# Nanobody design against a DUF6129 domain-containing protein

The binder covers the end of a helix, the loops beside it and part of the neighboring strands on a DUF6129 domain-containing protein from Gammaproteobacteria. This surface mixes hydrophobic side chains with charged and polar ones.

Target sequence: MLTVDIAEQIALQVELQGLDEATITTLRQSYPHLHFTYCMDDDINTPKPVLERQGFNVYLIDGREHCLKLTSHFETATGLVLAEVVADDK

Starting nanobody: EVQLQASGGGLVQAGGSLRLSCAASRSVVSKYLMGWYRQAPGKQRELVASINSRDYTYYPDSVKGRFAISRDNAENTVYLQMNSLKPEDTAVYYCNTRKSFRNQFWGQGTQVTVSS

In silico complex, binder last:
Amino acid sequence: MLTVDIAEQIALQVELQGLDEATITTLRQSYPHLHFTYCMDDDINTPKPVLERQGFNVYLIDGREHCLKLTSHFETATGLVLAEVVADDK
Amino acid sequence: EVQLQASGGGLVQAGGSLRLSCAASRSVVSKYLMGWYRQAPGKQRELVASINSRDYTYYPDSVKGRFAISRDNAENTVYLQMNSLKPEDTAVYYCNTRKSFRNQFWGQGTQVTVSS
């Protein structure tokens, strides 16, 4: 069951360790029942992320049927998208 | 634009302690992820400690319980307390700040040598 608390724990791990192949591999080992996907955030128009962090956003995946869909609902989510954000200089 | 200066390295016997400092030229320590990395000759640079703006920290198993990262926002400085040092900890240590995964700044390294 994916909850907001679990998503926050995952986001903290990514923030502190980095968004890279090693970290995603560790996440898949720690949460073998969840699907993890990486992409660039600028490829996602809707829905809004469930968590916004420095350098990345987190989205939910509903993979219960024949394809993976983004969702805003934790109760139906089967995984997460970790979407990299490139910050502009100010 | 962000300049980071690491200091405090040196030669120490196994079991000893050292405290590294990383001073930033801009007010970034309170805002961005701060990290310490190390690189031994012939090895890849590895993360040994990180701290975010909310004071959550990470340590790999190789240093967990022996190293402690901390920060002083008023002095714009990050520290690495290294205790129970082992010869395997011998490396050049670097501090880092990260605005995003693609927008990072590195300090010059400080040598830590742990003799048996």

All structures and outcomes here come from comparing computed predictions, and none is measured. Numbering runs sequentially along each chain, without an antibody scheme. Every replacement is in the binder, and each variant is compared with its parent sequence, the best design up to that point.

1. Tyr32→Ala, Tyr58→Glu and Arg102→Tyr together rank far worse than the starting sequence. The variant has no reliable modelled position on the target. In the parent, Tyr32 grazes target Gln54, Tyr58 lies against target Leu16 and Gln17, and Arg102 rests on target Met40 and forms a salt bridge with Glu84. Losing that packing or charge pairing could matter, but the effects cannot be separated.

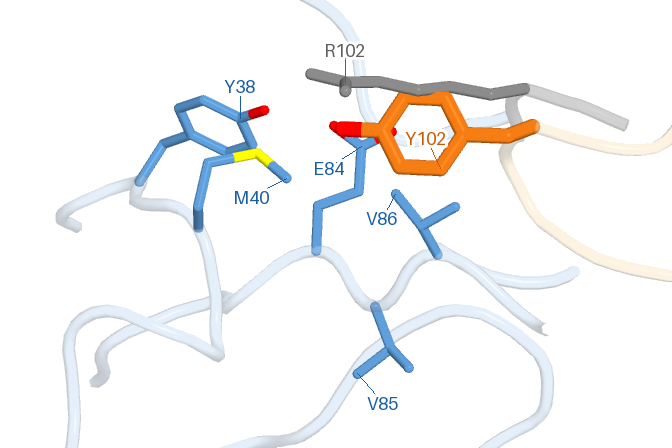
Arg102→Tyr is overlaid on the parent pose near target Met40 and Glu84, with the old side chain gray, the new one orange and target residues blue. Here and below, any dashes link polar atoms that lie close in one sampled model; a bond that most other predictions lack is treated as absent in the text.

2. Tyr32→Gln, Leu33→Arg and Arg102→Trp are predicted to impair binding severely. No convincing complex emerges. Leu33, in CDR1, originally meets target Leu16, a hydrophobic neighbor that may suit arginine poorly, and tryptophan cannot reproduce the salt bridge to target Glu84.

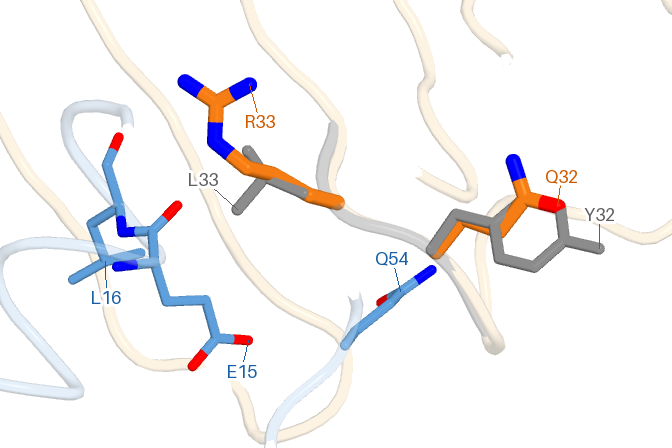
Leu33→Arg and Tyr32→Gln are overlaid on the parent pose beside target Glu15, Leu16 and Gln54.

3. Combining Tyr32→Ile, Tyr58→Phe and Arg98→Pro gives a large predicted loss. The binder's placement becomes uncertain. In the parent, Arg98 of CDR3 hydrogen-bonds to the backbone of target Glu15, while its own backbone bonds to target Gln54. Proline removes the long side chain and constrains the loop, which makes it a plausible cause, though the other replacements may contribute.

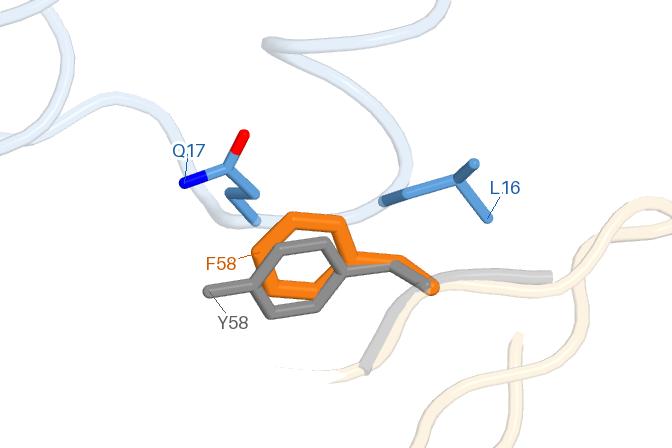
Tyr58→Phe is drawn on the parent pose with target Leu16 and Gln17.

4. The variant with Asn52→Met, Tyr58→His and Ser100→Lys is expected to be a much weaker binder. Its pose is too uncertain to show new contacts. Asn52, in CDR2, originally hydrogen-bonds to target Glu15 and sits against Leu16, whereas Ser100 only skims the target. Methionine lacks the amide for that bond, although the blame cannot be assigned to one position.

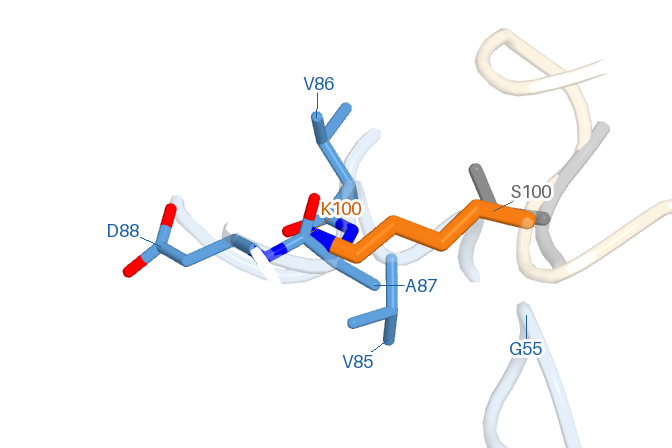
Ser100→Lys is drawn on the parent pose near target Gly55, Val85 and Ala87.

5. Leu33→Val is predicted to improve binding and is carried forward. The residue's contact shifts from target Leu16 to Glu15, and binder Ser50 now settles against Leu16. A shorter side chain that remains hydrophobic may let this face of the nanobody fit the helix more closely.

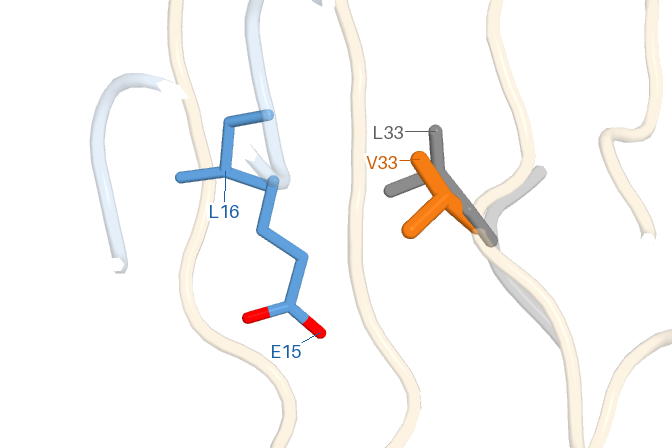
Leu33→Val is shown with target Glu15 and Leu16.

6. Ser100→Leu, Arg102→Ile and Asn103→Lys, all in CDR3, rank far worse than the Val33 parent sequence. Leu100 gains packing against target Gly55 and Ala87, but Ile102 and Lys103 make no lasting contact. The salt bridge to target Glu84, the packing with Met40 and the hydrogen bond to Asp89 disappear, as does the backbone bond from binder Lys99 to target Gln54. The added hydrophobic contact apparently cannot make up for these losses.

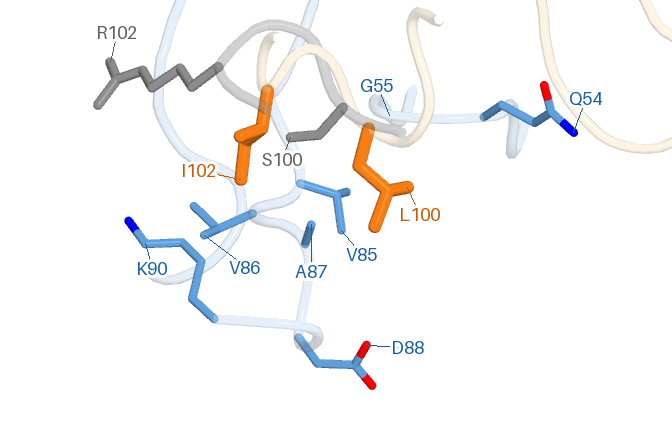
Ser100→Leu and Arg102→Ile appear near target Gln54, Gly55, Val85 and Ala87.

7. Lys31→Tyr, Ser50→Ile and Arg54→Glu are expected to hurt greatly. The complex cannot be modelled with confidence. In the parent, Lys31 is peripheral, Ser50 hydrogen-bonds to the backbone of target Leu16, and binder Arg54 pairs with target Glu15 despite the like charge of target Arg53 nearby. Isoleucine may crowd the helix, and glutamate may repel Glu15, but neither is tested alone.

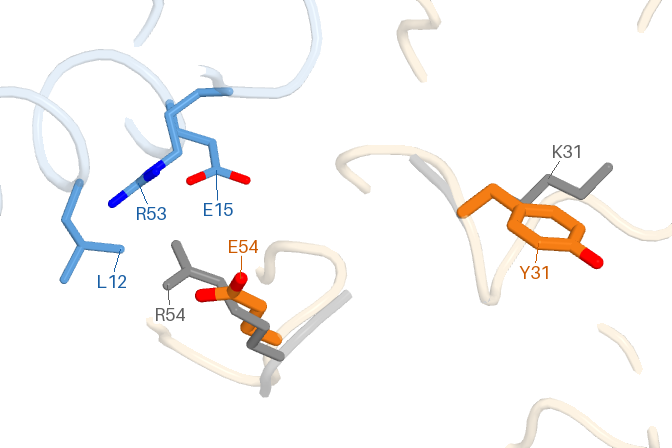
Arg54→Glu and Lys31→Tyr are overlaid on the parent pose with target Leu12, Glu15 and Arg53.

8. Lys99→Met leaves predicted binding about the same, and the parent is retained. Hydrogen bonds to target Gln54, Asp88 and Lys90 give way to a faint contact with Gln54. Binder Arg54 also loses both its salt bridge to target Glu15 and its unfavorable proximity to Arg53. The bonds made by Lys99 therefore seem dispensable.

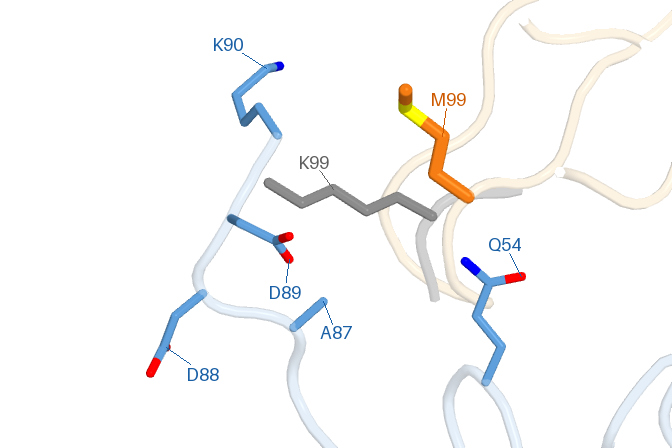
Lys99→Met is shown beside target Gln54 and Ala87 through Lys90.

9. With Asn103→Gly, the ranking is essentially unchanged and the parent stays. The hydrogen bond to target Asp89 goes, along with the backbone bond from binder Lys99 to target Gln54, while binder Ser100 gains contact with target Ala87. A bond so near the target's C terminus may be worth little, since chain ends are often mobile.

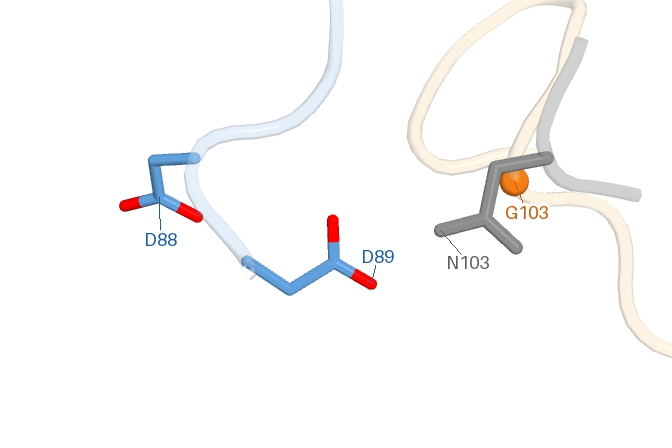
Asn103→Gly appears with target Asp88 and Asp89.

10. Thr57→Lys makes no appreciable predicted difference and is not kept. Either side chain at this CDR2 position only brushes target Leu16, which probably explains why the added length and charge are tolerated.

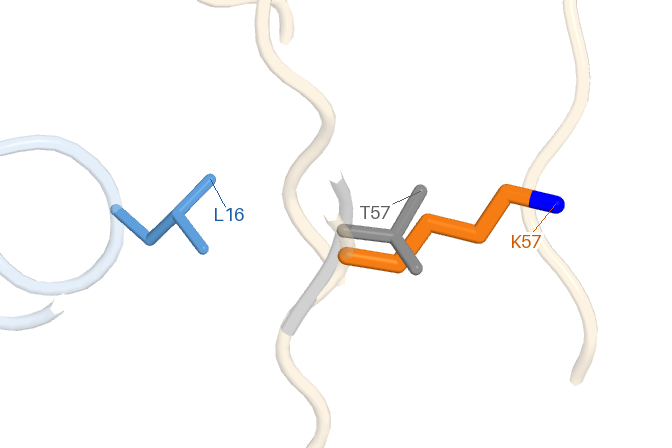
Thr57→Lys is shown next to target Leu16.

11. Arg98→Lys produces a large predicted loss. Although the positive charge is preserved, no dependable binding arrangement remains. The parent's arginine hydrogen-bonds to the backbone of target Glu15, near the end of the helix. Charge alone appears insufficient here, and arginine's reach or its flat guanidinium group may be what fits the site.

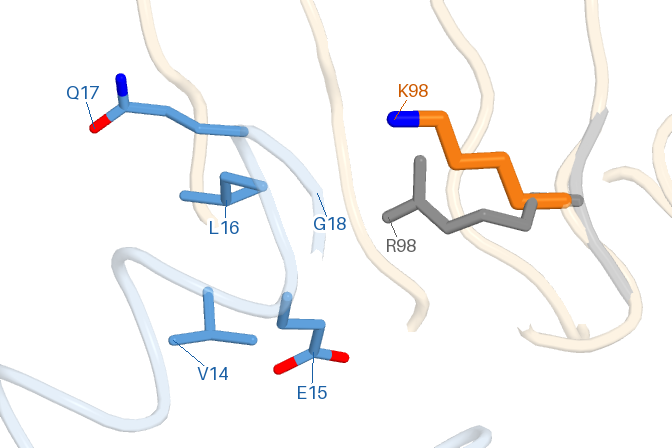
Arg98→Lys is drawn on the parent pose against target Val14 through Gly18.

12. Asn103→Arg ranks about level with the parent sequence, which remains in place. Arginine trades the hydrogen bond to target Asp89 for packing against Ala87. Binder Ser100 also reaches Ala87, while binder Ser50 loses its packing with target Leu16. These exchanges may roughly cancel.

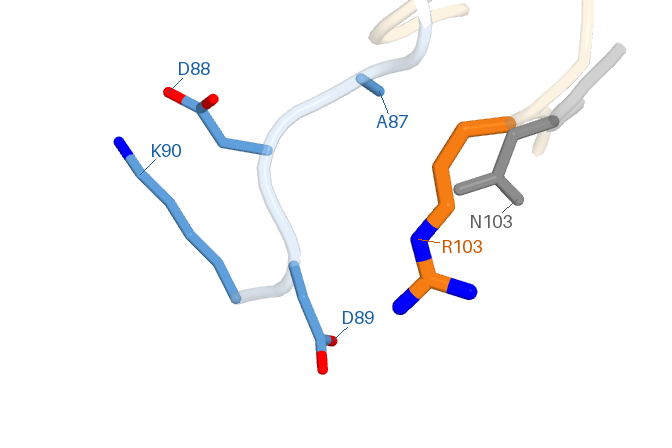
Asn103→Arg appears beside target Ala87 through Lys90.

13. Tyr56→Asp, Lys99→Met and Asn103→Arg together give a predicted gain, and all join Val33 in the new parent sequence. Asp56 touches target Leu12 as tyrosine did, while Met99 and Arg103 give up the earlier hydrogen bonds for glancing contacts. Elsewhere, binder framework residue Leu47 meets target Gln17, and binder Ser100 meets target Gly55. Binder Arg98 loses its bond to target Glu15 and takes over from binder Phe101 against target Gly18, and binder Ser50 loses its packing with target Leu16. Met99 and Arg103 are each neutral alone, so the benefit may come from Asp56 or from the combination. The contacts do not settle which.

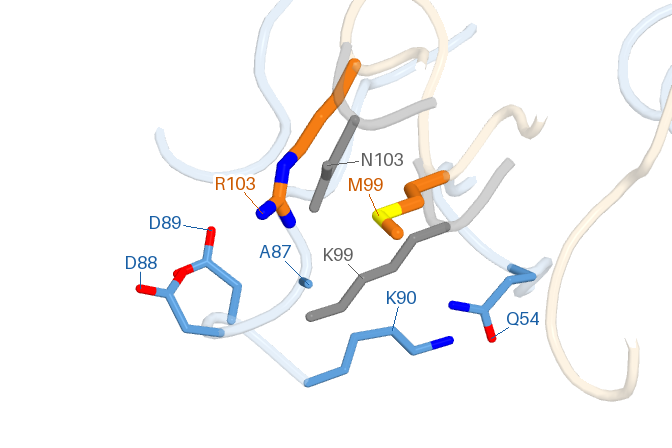
Lys99→Met and Asn103→Arg are shown with target Gln54 and Ala87 through Lys90.

14. Lys31→Leu, Asp56→Tyr and Arg98→Ser are predicted to impair binding sharply. The restored Tyr56 still lies against target Leu12, but Leu31 and Ser98 have no consistent partner. Binder Phe101 returns to target Gly18, and binder Ser100 loses its contacts with target Gly55 and Glu84, including a hydrogen bond to the latter. Given the lysine result, removing Arg98 is a likely contributor, though reverting position 56 may also cost something.

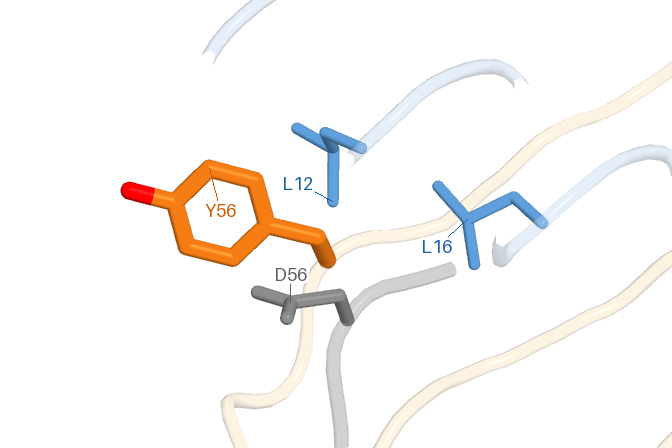
Asp56→Tyr appears with target Leu12 and Leu16.

15. Tyr32→Trp is expected neither to help nor to hurt, so tyrosine stays. Both rings rest against target Gln54. Binder Arg98 regains its hydrogen bond to the backbone of target Glu15, and the backbone of binder Met99 bonds to Gln54. Extra modelled hydrogen bonds evidently need not improve the ranking.

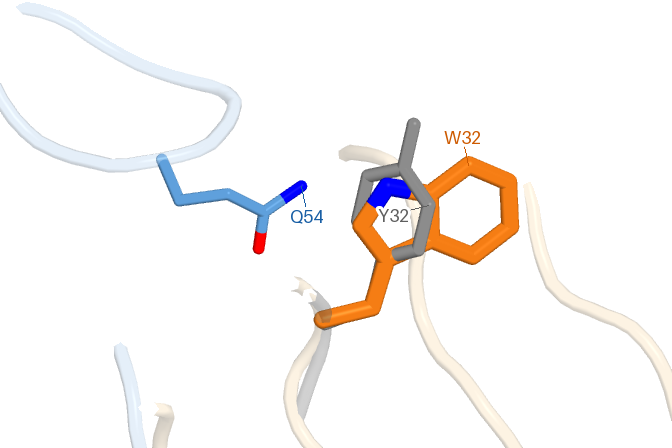
Tyr32→Trp is shown against target Gln54.

16. Phe101→Lys ranks worse. In the parent, this CDR3 ring nestles among target Val14, Leu19, Tyr38, Phe56, Leu82 and Glu84, and the residue's backbone hydrogen-bonds to Glu84. Lysine keeps only the packing with Tyr38 and Glu84, and binder Ser100 loses its hold on target Gly55 and Glu84. A new salt bridge from binder Arg103 to target Asp89 does not compensate, probably because the largely hydrophobic pocket is left poorly filled.

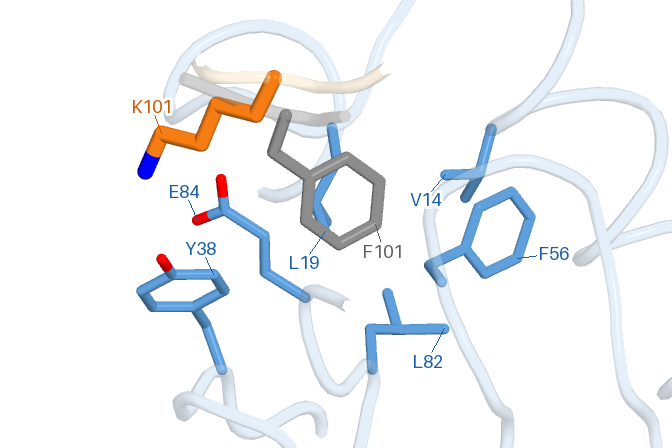
Phe101→Lys appears among target Val14, Leu19, Tyr38, Phe56, Leu82 and Glu84.

17. The Phe101→Asn variant is expected to be a weaker binder than its parent. Asparagine hydrogen-bonds to target Glu84 and the backbone of Leu19, but no longer reaches Val14, Tyr38, Phe56 or Leu82. Binder Arg98 recovers its bond to target Glu15, while binder Ser100 loses its packing with target Gly55 and its bond to Glu84. As with lysine, polar interactions seem a poor substitute for the ring's hydrophobic packing.

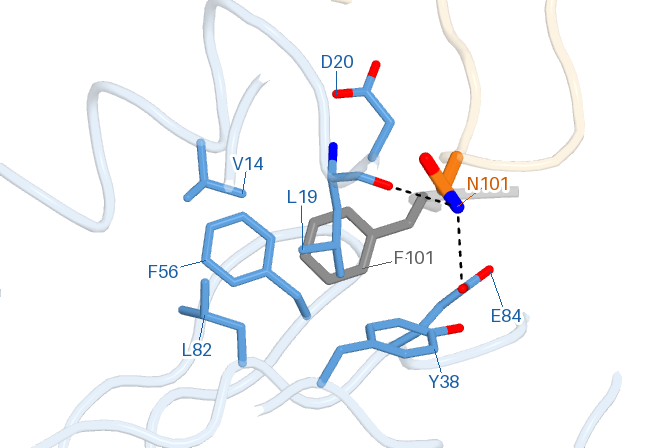
Phe101→Asn is shown with target Val14, Leu19, Tyr38, Phe56, Leu82 and Glu84.

The best design overall is variant 13, which carries Leu33→Val, Tyr56→Asp, Lys99→Met and Asn103→Arg. It ranks far better than the start, and its interface is predicted with moderate confidence.

Final nanobody: EVQLQASGGGLVQAGGSLRLSCAASRSVVSKYVMGWYRQAPGKQRELVASINSRDDTYYPDSVKGRFAISRDNAENTVYLQMNSLKPEDTAVYYCNTRMSFRRQFWGQGTQVTVSS

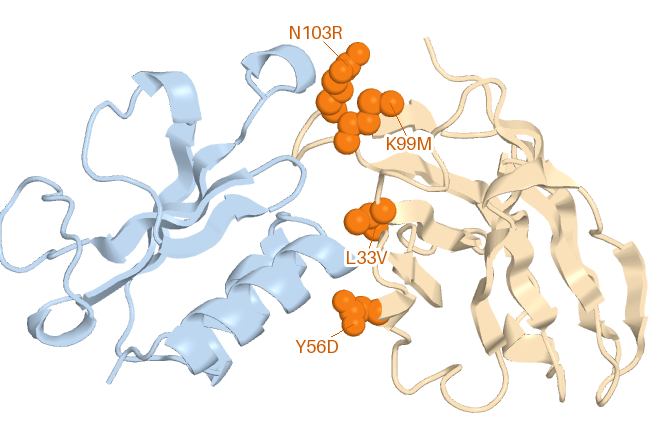
The whole final complex shows the target in pale blue, the binder in pale orange and the side chains that differ from the start as orange spheres.

For this target, the predictions favor a binder anchored by CDR3, with phenylalanine at 101 in the hydrophobic pocket and arginine at 98 against the end of the helix. Single replacements support both choices, as well as valine over leucine at 33. Binder Ser100 and Arg102 supply polar partners for target Glu84, while binder Ser50, Asn52, Arg54 and Tyr58 cover target Glu15 through Gln17 with small polar, positive and aromatic side chains. These look worth preserving, although the evidence comes only from combined replacements.

Asp56 is favored in the company of Met99 and Arg103. Binder positions 57, 99 and 103 tolerate the single replacements tried, and position 32 accepts a larger aromatic ring. The predictions argue against polar or charged residues at 101, against replacing Arg98 even with lysine, and against combinations that remove the partners of target Glu15 or Glu84.